A nanobody against a Sphingobacterium DUF5004 protein

The site on this DUF5004 domain-containing protein from Sphingobacterium poses a mixed chemical problem. Its strands display greasy side chains among basic ones, while the adjoining loops offer acids and glycine-rich backbone. A binder has to cover the nonpolar surface without leaving polar groups stranded. All structures and binding effects here are computed, and none is measured.

Target sequence: MKGITFRTWMFLLTGTILMGLSSCSKETVDNIGRDTALNIIRSNKWFDVVKTTSVADQADVRVMLVGEGENMEFKSNGYAYVYGAEGGTSSYSYSMPTSKKMIFDDVEYDIQENIVQTVAKFTLVNTAGNITTKIEFRRR

Starting nanobody: EVQLVESGGGLVQAGGSLGLSCSASGLILSFYSNGWYRQAPGKQREFVARIISAHNKNYADTVKGRFTISRDNAKNTVYLQMNSLKPEDTAVYYCSSQGVIPGRYWGQGTLVTVSS

Folding the sequences together gives this model.
Amino acid sequence: MKGITFRTWMFLLTGTILMGLSSCSKETVDNIGRDTALNIIRSNKWFDVVKTTSVADQADVRVMLVGEGENMEFKSNGYAYVYGAEGGTSSYSYSMPTSKKMIFDDVEYDIQENIVQTVAKFTLVNTAGNITTKIEFRRR
Amino acid sequence: EVQLVESGGGLVQAGGSLGLSCSASGLILSFYSNGWYRQAPGKQREFVARIISAHNKNYADTVKGRFTISRDNAKNTVYLQMNSLKPEDTAVYYCSSQGVIPGRYWGQGTLVTVSS
Repeated sequence: MKGITFRTWMFLLTGTILMGLSSCSKETVDNIGRDTALNIIRSNKWFDVVKTTSVADQADVRVMLVGEGENMEFKSNGYAYVYGAEGGTSSYSYSMPTSKKMIFDDVEYDIQENIVQTVAKFTLVNTAGNITTKIEFRRR
Repeated sequence: EVQLVESGGGLVQAGGSLGLSCSASGLILSFYSNGWYRQAPGKQREFVARIISAHNKNYADTVKGRFTISRDNAKNTVYLQMNSLKPEDTAVYYCSSQGVIPGRYWGQGTLVTVSS
């Protein structure tokens, strides 16, 4: 009968693989998370896209980037297109350098949610000096 | 108090060019969607151009390729450069800044007349 040595060898091999994945895969896990988030973002239409600009001691300013009758689609070519808008289709450049960051319209934002775990919305946040900019994207 | 003040209107011959400007006080234009609209006598006000950012601009099909919208954030001013003007471009031109809250602000307008 094969004893403790064979079982110990299997546990050591399993432990080594898990440690290897953990120590080697930090960047790989982020890339998987980013690519999964991009797939979710690209597979959905986004609605009611609101940009809020805040300066201390002033009322917030809110602008609809995607309003009633409009939608936004993120395409694999690196552009997000707004359809249904007055004046025709418009676009914003975008990319995700990490699972937690998006460059949108040439500004880098932190992604507030874990997009893989969040079904209904995501929020971009940037702070530059005393100005905070948030962009909320909602799907239906 | 918010004010949008257009300037640069006037009489110009067909094929000519004219630059409009809109200076804002009481708001920071770069926080808003900024645009130009026009209204010819007896017609409804129509969209001309919109700028949300330096990289996101829209134009009505009737002006695309001839008109350029831009914004100078340091001067808190939005511009409309109008080239290759046609008599059909004759209208009062209105500057607009739009948010959700507050809603939309309008200037008082500047007259552009294009003679044939």

Numbering runs sequentially along each chain, without an antibody scheme. At the outset, the binder's CDR1 residue F31 rests on target T53, V55, V61 and I131, with its neighbour Y32 also on V61. Framework F47 lies against target E86 and G87. In CDR2, S53, H55 and N56 hydrogen-bond to target D105, D106 and the S91 backbone, respectively, while CDR3 residue V100 pairs its backbone with that of target R62.

1. Introduced into this binder, A54N and I101D are a predicted improvement for binding. Position 54, in CDR2, has no steady contact before or after. In CDR3, I101 only grazes target D60, V61 and R62, and the aspartate holds no lasting contact. An acid near the target's R62 may be electrostatically welcome, but the contacts do not explain the gain. Both mutations carry forward.

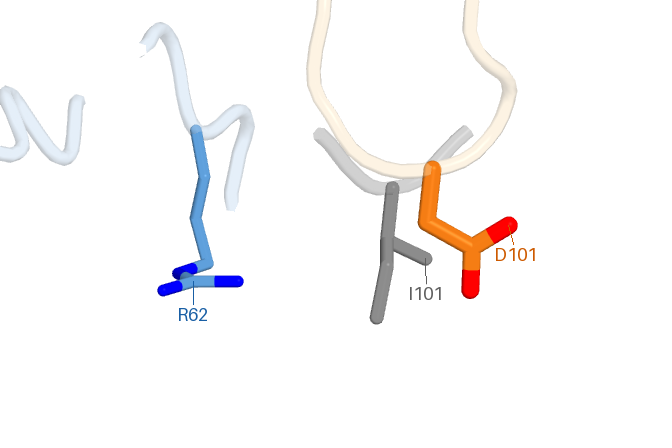
I101D beside target R62, with the old side chain in gray, the new one in orange and the target in blue. In every panel, a dashed line is a polar contact in that particular model; the text counts only contacts that most of the models share.

2. For binding to the target, N58F with V100L is computed to be very harmful. The binder's CDR2 residue N58 trades a hydrogen bond to the target's G88 backbone for ring contact with S90. Binder L100 keeps the backbone pairing and touches target R62 and M64, though no longer V63. Binder R50 also loses its hydrogen bond to the target's E86 backbone. The ring may disturb that polar loop, but the two mutations are not separated here. Neither is kept.

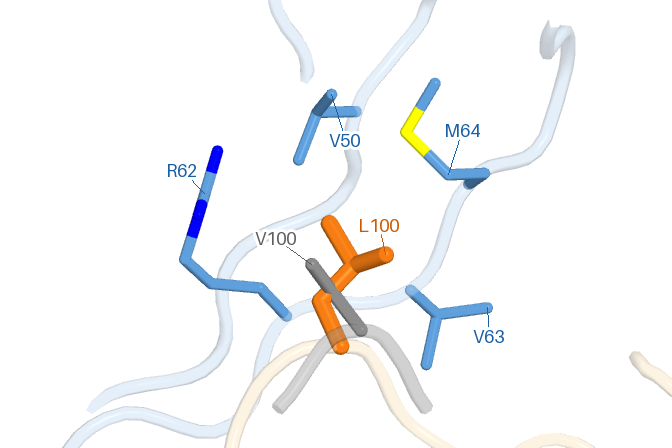
V100L with target V50, R62, V63 and M64.

3. Introducing S30A and R50H into the binder sharply decreases its predicted affinity. S30, in CDR1, has only a glancing contact with target K51 to lose. In CDR2, H50 fails to replace the arginine's bond to the target's E86 backbone, and binder F47 comes off E86 too. Histidine is probably too short, and mostly uncharged, to do arginine's job. The pair is dropped.

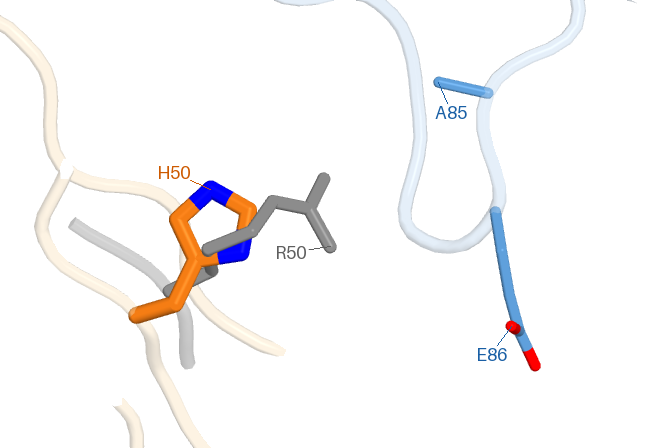
R50H with target A85 and E86.

4. By the model's reckoning, the S53F, H55Y, Y59G variant is a weaker binder than the running best. All the changes lie in CDR2. F53 spreads across target K51, L65, Y92, F104, D105 and I135 but gives up serine's hydrogen bond to D105. Binder Y55 still leans on target D106 without bonding to it, and position 59 merely brushes target G87 either way. Covering these carboxylates while removing their partners plausibly costs more than the added contact repays. The running best stands.

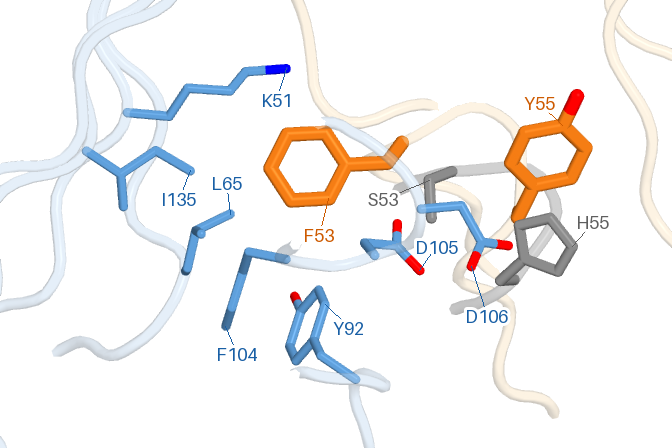
S53F and H55Y with target K51, L65, Y92, F104, D105, D106 and I135.

5. The N58G variant is expected to bind about as tightly as the running best. The hydrogen bond to the target's G88 backbone goes, leaving a faint contact with G87, so that bond appears dispensable. Its loss alone is therefore unlikely to explain round 2. The binder keeps N58.

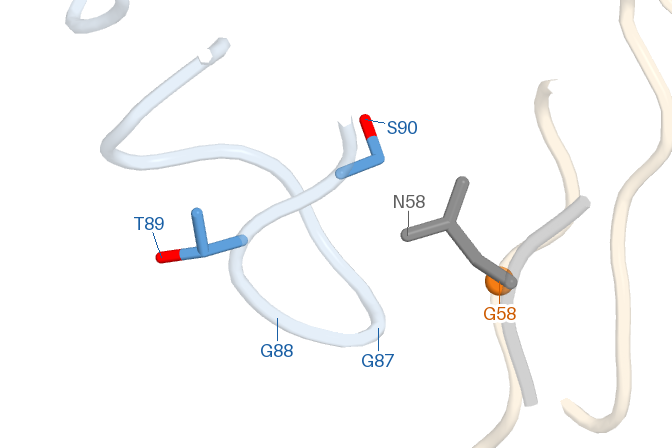
N58G with target G87, G88, T89 and S90.

6. Introduced into this binder, G99N is a large predicted setback. The CDR3 glycine only skims target R62 and V63, yet with asparagine the model cannot settle on a reliable complex. Next to the backbone pairing at binder position 100, there may be no room for a side chain, or the loop may need a conformation that glycine allows. G99 stays.

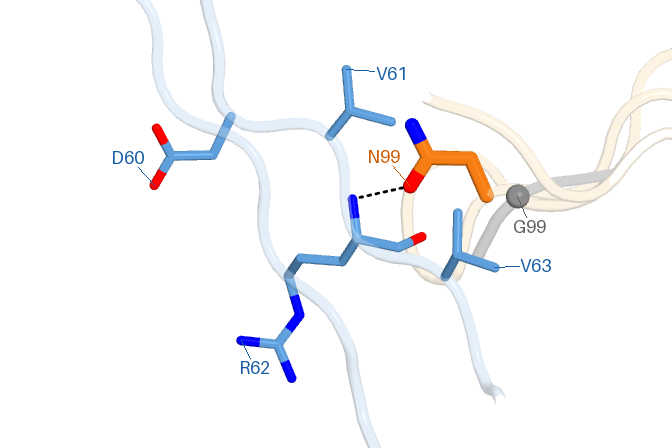
G99N with target D60, V61, R62 and V63.

7. For binding to the target, R50Q with H55Y is predicted to be very harmful. Binder Q50 does not hold the target's E86 backbone, and Y55 again touches target D106 without a hydrogen bond. Binder F47 and I52 lose their contacts with target E86 and L65, respectively. A new bond from binder N58 to target S90 evidently does not offset loosening both acidic loops, and neither mutation is kept.

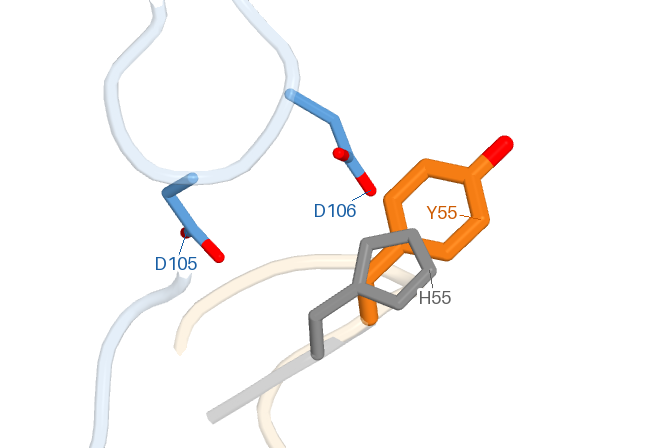
H55Y with target D105 and D106.

8. Introducing I52V, G99K and V100D greatly decreases the binder's modelled affinity. No trustworthy placement emerges, so the new contacts cannot be read. Beforehand, binder I52 in CDR2 rests on target L65, G99 skirts target R62 and V63, and V100 covers both of those and M64. Replacing G99 may be enough, given round 6, though an acid on that largely nonpolar patch is also suspect. The set is discarded.

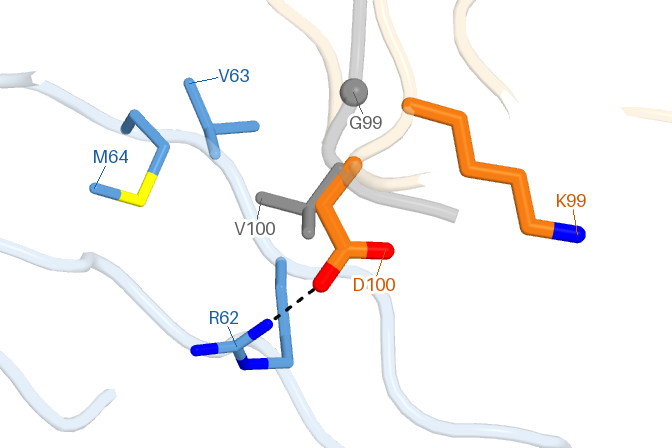
V100D and G99K with target R62, V63 and M64.

9. By the model's reckoning, the V100L, G103P, R104P variant is a stronger binder than the running best. Binder L100 retains the backbone pairing and lies against target V50, R62 and M64, while binder D101 now forms a salt bridge with R62. Positions 103 and 104 have no steady contact before or after, but prolines may stiffen CDR3 in a useful shape. No single mutation can take the credit, although leucine's presence here points to N58F as the likelier problem in round 2. All three carry forward.

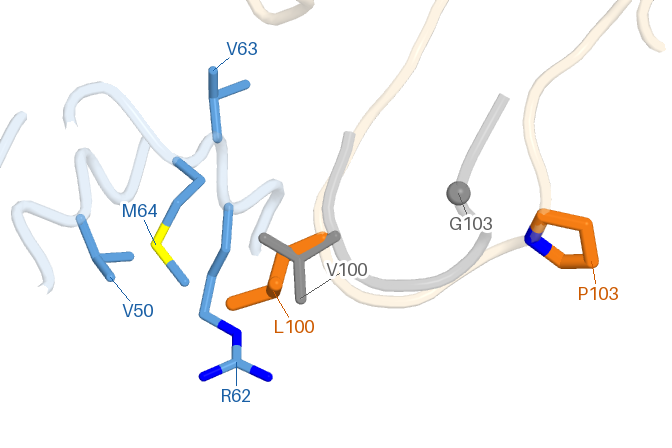
V100L and G103P with target V50, R62, V63 and M64.

10. The S53G variant is predicted to bind more tightly than the running best. Glycine surrenders serine's hydrogen bond to target D105 and only grazes that residue and K51. In exchange, the backbones of binder N54 and H55 bond to D105, and N54 also engages the D105 backbone. Removing the side chain seems to let CDR2 close around the aspartate, outweighing a lost contact between binder N58 and target G87. G53 joins the running best.

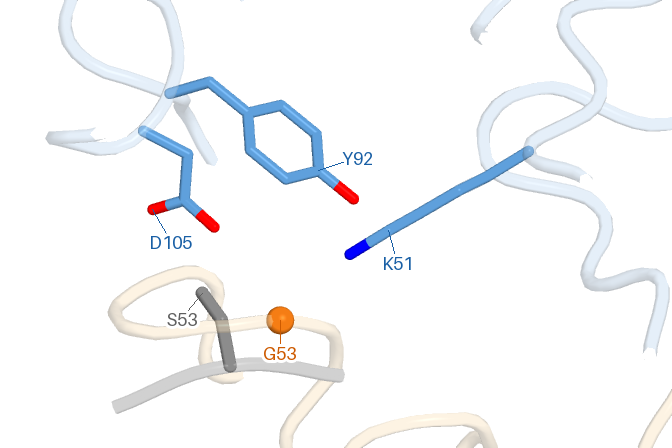
S53G with target K51, Y92 and D105.

11. Introduced into this binder, I52F, H55L and N56R are a major predicted setback. F52, like isoleucine, makes only light contacts. Binder L55 abandons target D105 and D106 for Y79 and S93. Binder R56 gives up hydrogen bonds to target S90 and the S91 backbone, gaining a salt bridge with E70 and a bond to the L65 backbone. Although binder N54 picks up target D106, R50 loses the E86 backbone. The rearranged CDR2 apparently fits less well, and none of these mutations is kept.

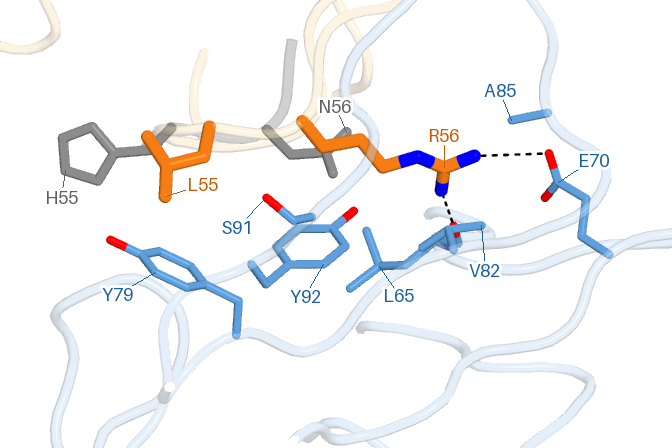
N56R and H55L with target L65, E70, Y79, V82, A85, S91 and Y92.

12. For binding to the target, I52V with G53H is computed to be harmful. Binder V52 remains loosely engaged. H53 lies against target K51 and hydrogen-bonds to D105 and Y109, and the binder's S30 backbone gains a bond to K51, while binder N58 loses its bond to target S90. These contacts do not readily explain the decline, though bulk at binder position 53 also accompanies the loss in round 4. I52 and G53 remain.

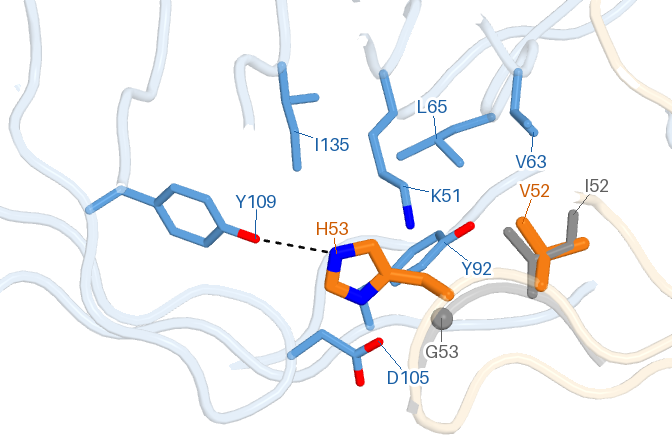
G53H and I52V with target K51, V63, L65, Y92, D105, Y109 and I135.

13. Introducing L100Y leaves the binder's predicted affinity essentially unchanged. Tyrosine preserves the backbone pairing with target R62 and the side-chain contacts with R62 and M64, though framework K64 of the binder loses a bond to the target's G87 backbone. The position seems open enough to accept a ring without rewarding it. Leucine stays.

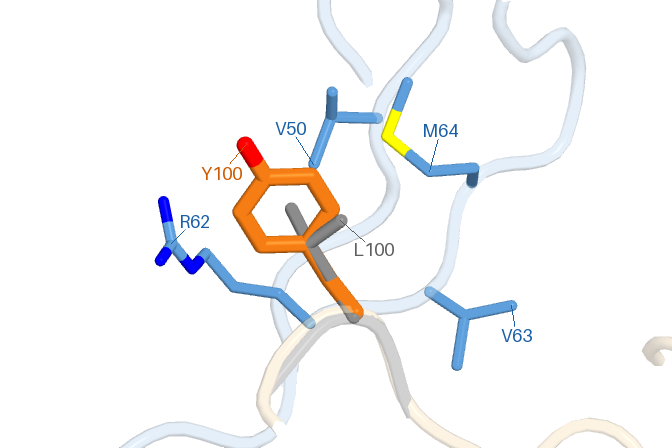
L100Y with target V50, R62, V63 and M64.

14. By the model's reckoning, the N54A, N58R, L100I variant is a weaker binder than the running best. Binder A54 keeps its backbone bond to target D105 but loses asparagine's bond to the D105 backbone. Binder R58 exchanges the target's G88 backbone for a salt bridge with E70, still bonding to S90, and I100 adds contact with target V50 and V63. Meanwhile binder F47 and R50 both release target E86, and H55 rests less closely on D106. Those losses may outweigh the new ion pair, and the variant is set aside.

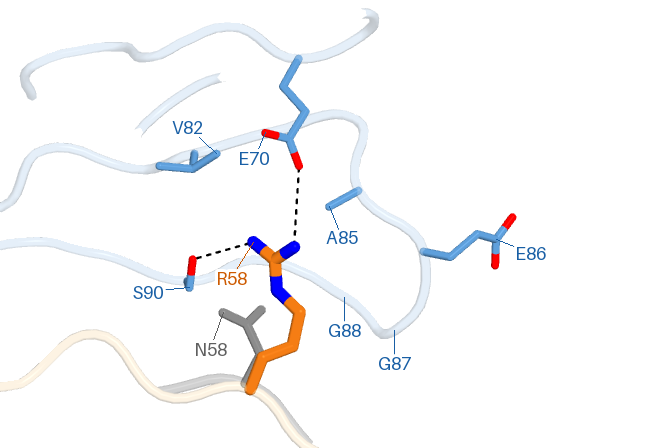
N58R with target E70, V82, A85, E86, G87, G88 and S90.

15. The R50Q, N58T, L100I variant is expected to bind less tightly than the running best. Binder Q50 again lets go of the target's E86 backbone, taking F47's contact with it. Binder T58 loses the bonds to target G88 and S90, K64 releases target G87, and N56 swaps its bond to the target's S91 backbone for one to Y92. The broader contact of binder I100 does not rescue what looks like a weakened hold on this loop. These mutations are not kept.

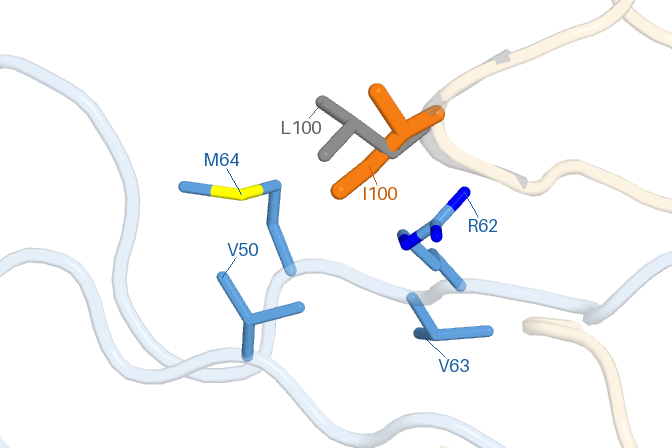
L100I with target V50, R62, V63 and M64.

The best design overall comes from round 10 and carries S53G, A54N, V100L, I101D, G103P and R104P. It is predicted to bind far better than the start, with a confidently modelled interface.

Final nanobody: EVQLVESGGGLVQAGGSLGLSCSASGLILSFYSNGWYRQAPGKQREFVARIIGNHNKNYADTVKGRFTISRDNAKNTVYLQMNSLKPEDTAVYYCSSQGLDPPPYWGQGTLVTVSS

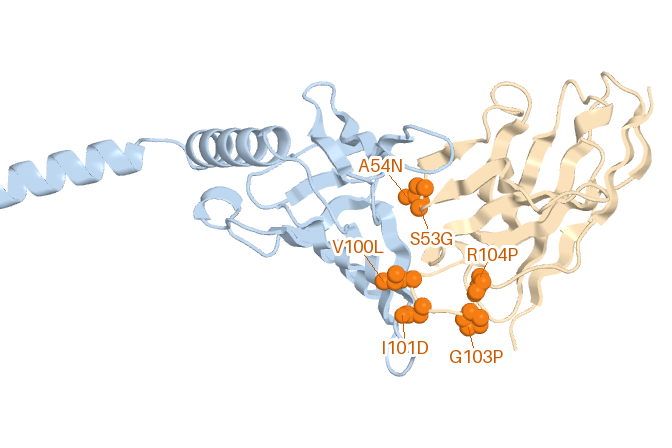
The whole final complex, with the target in pale blue, the binder in pale orange and side chains that differ from the start as orange spheres.

On the target's strands, the predictions favor glycine at binder position 99, an uncharged, greasy residue such as leucine at 100 with its backbone paired to target R62, and an aspartate at 101 to meet that arginine, in a CDR3 with prolines at 103 and 104. Binder F31 and Y32 cover the nonpolar patch around target V61, though neither is ever varied.

At the acidic loops, they favor binder G53, N54 and H55 wrapped around target D105 and D106, and R50 reaching the E86 backbone with F47 alongside. Every variant that loses this arginine's bond fares worse, although always with several mutations present. Binder N56 and N58 supply compact polar partners for the target stretch from G88 to S91, with glycine also tolerated at 58. The predictions argue against a side chain at binder position 99, shortening R50, replacing H55, and bulk at 53 or 58, even where it brings new contacts.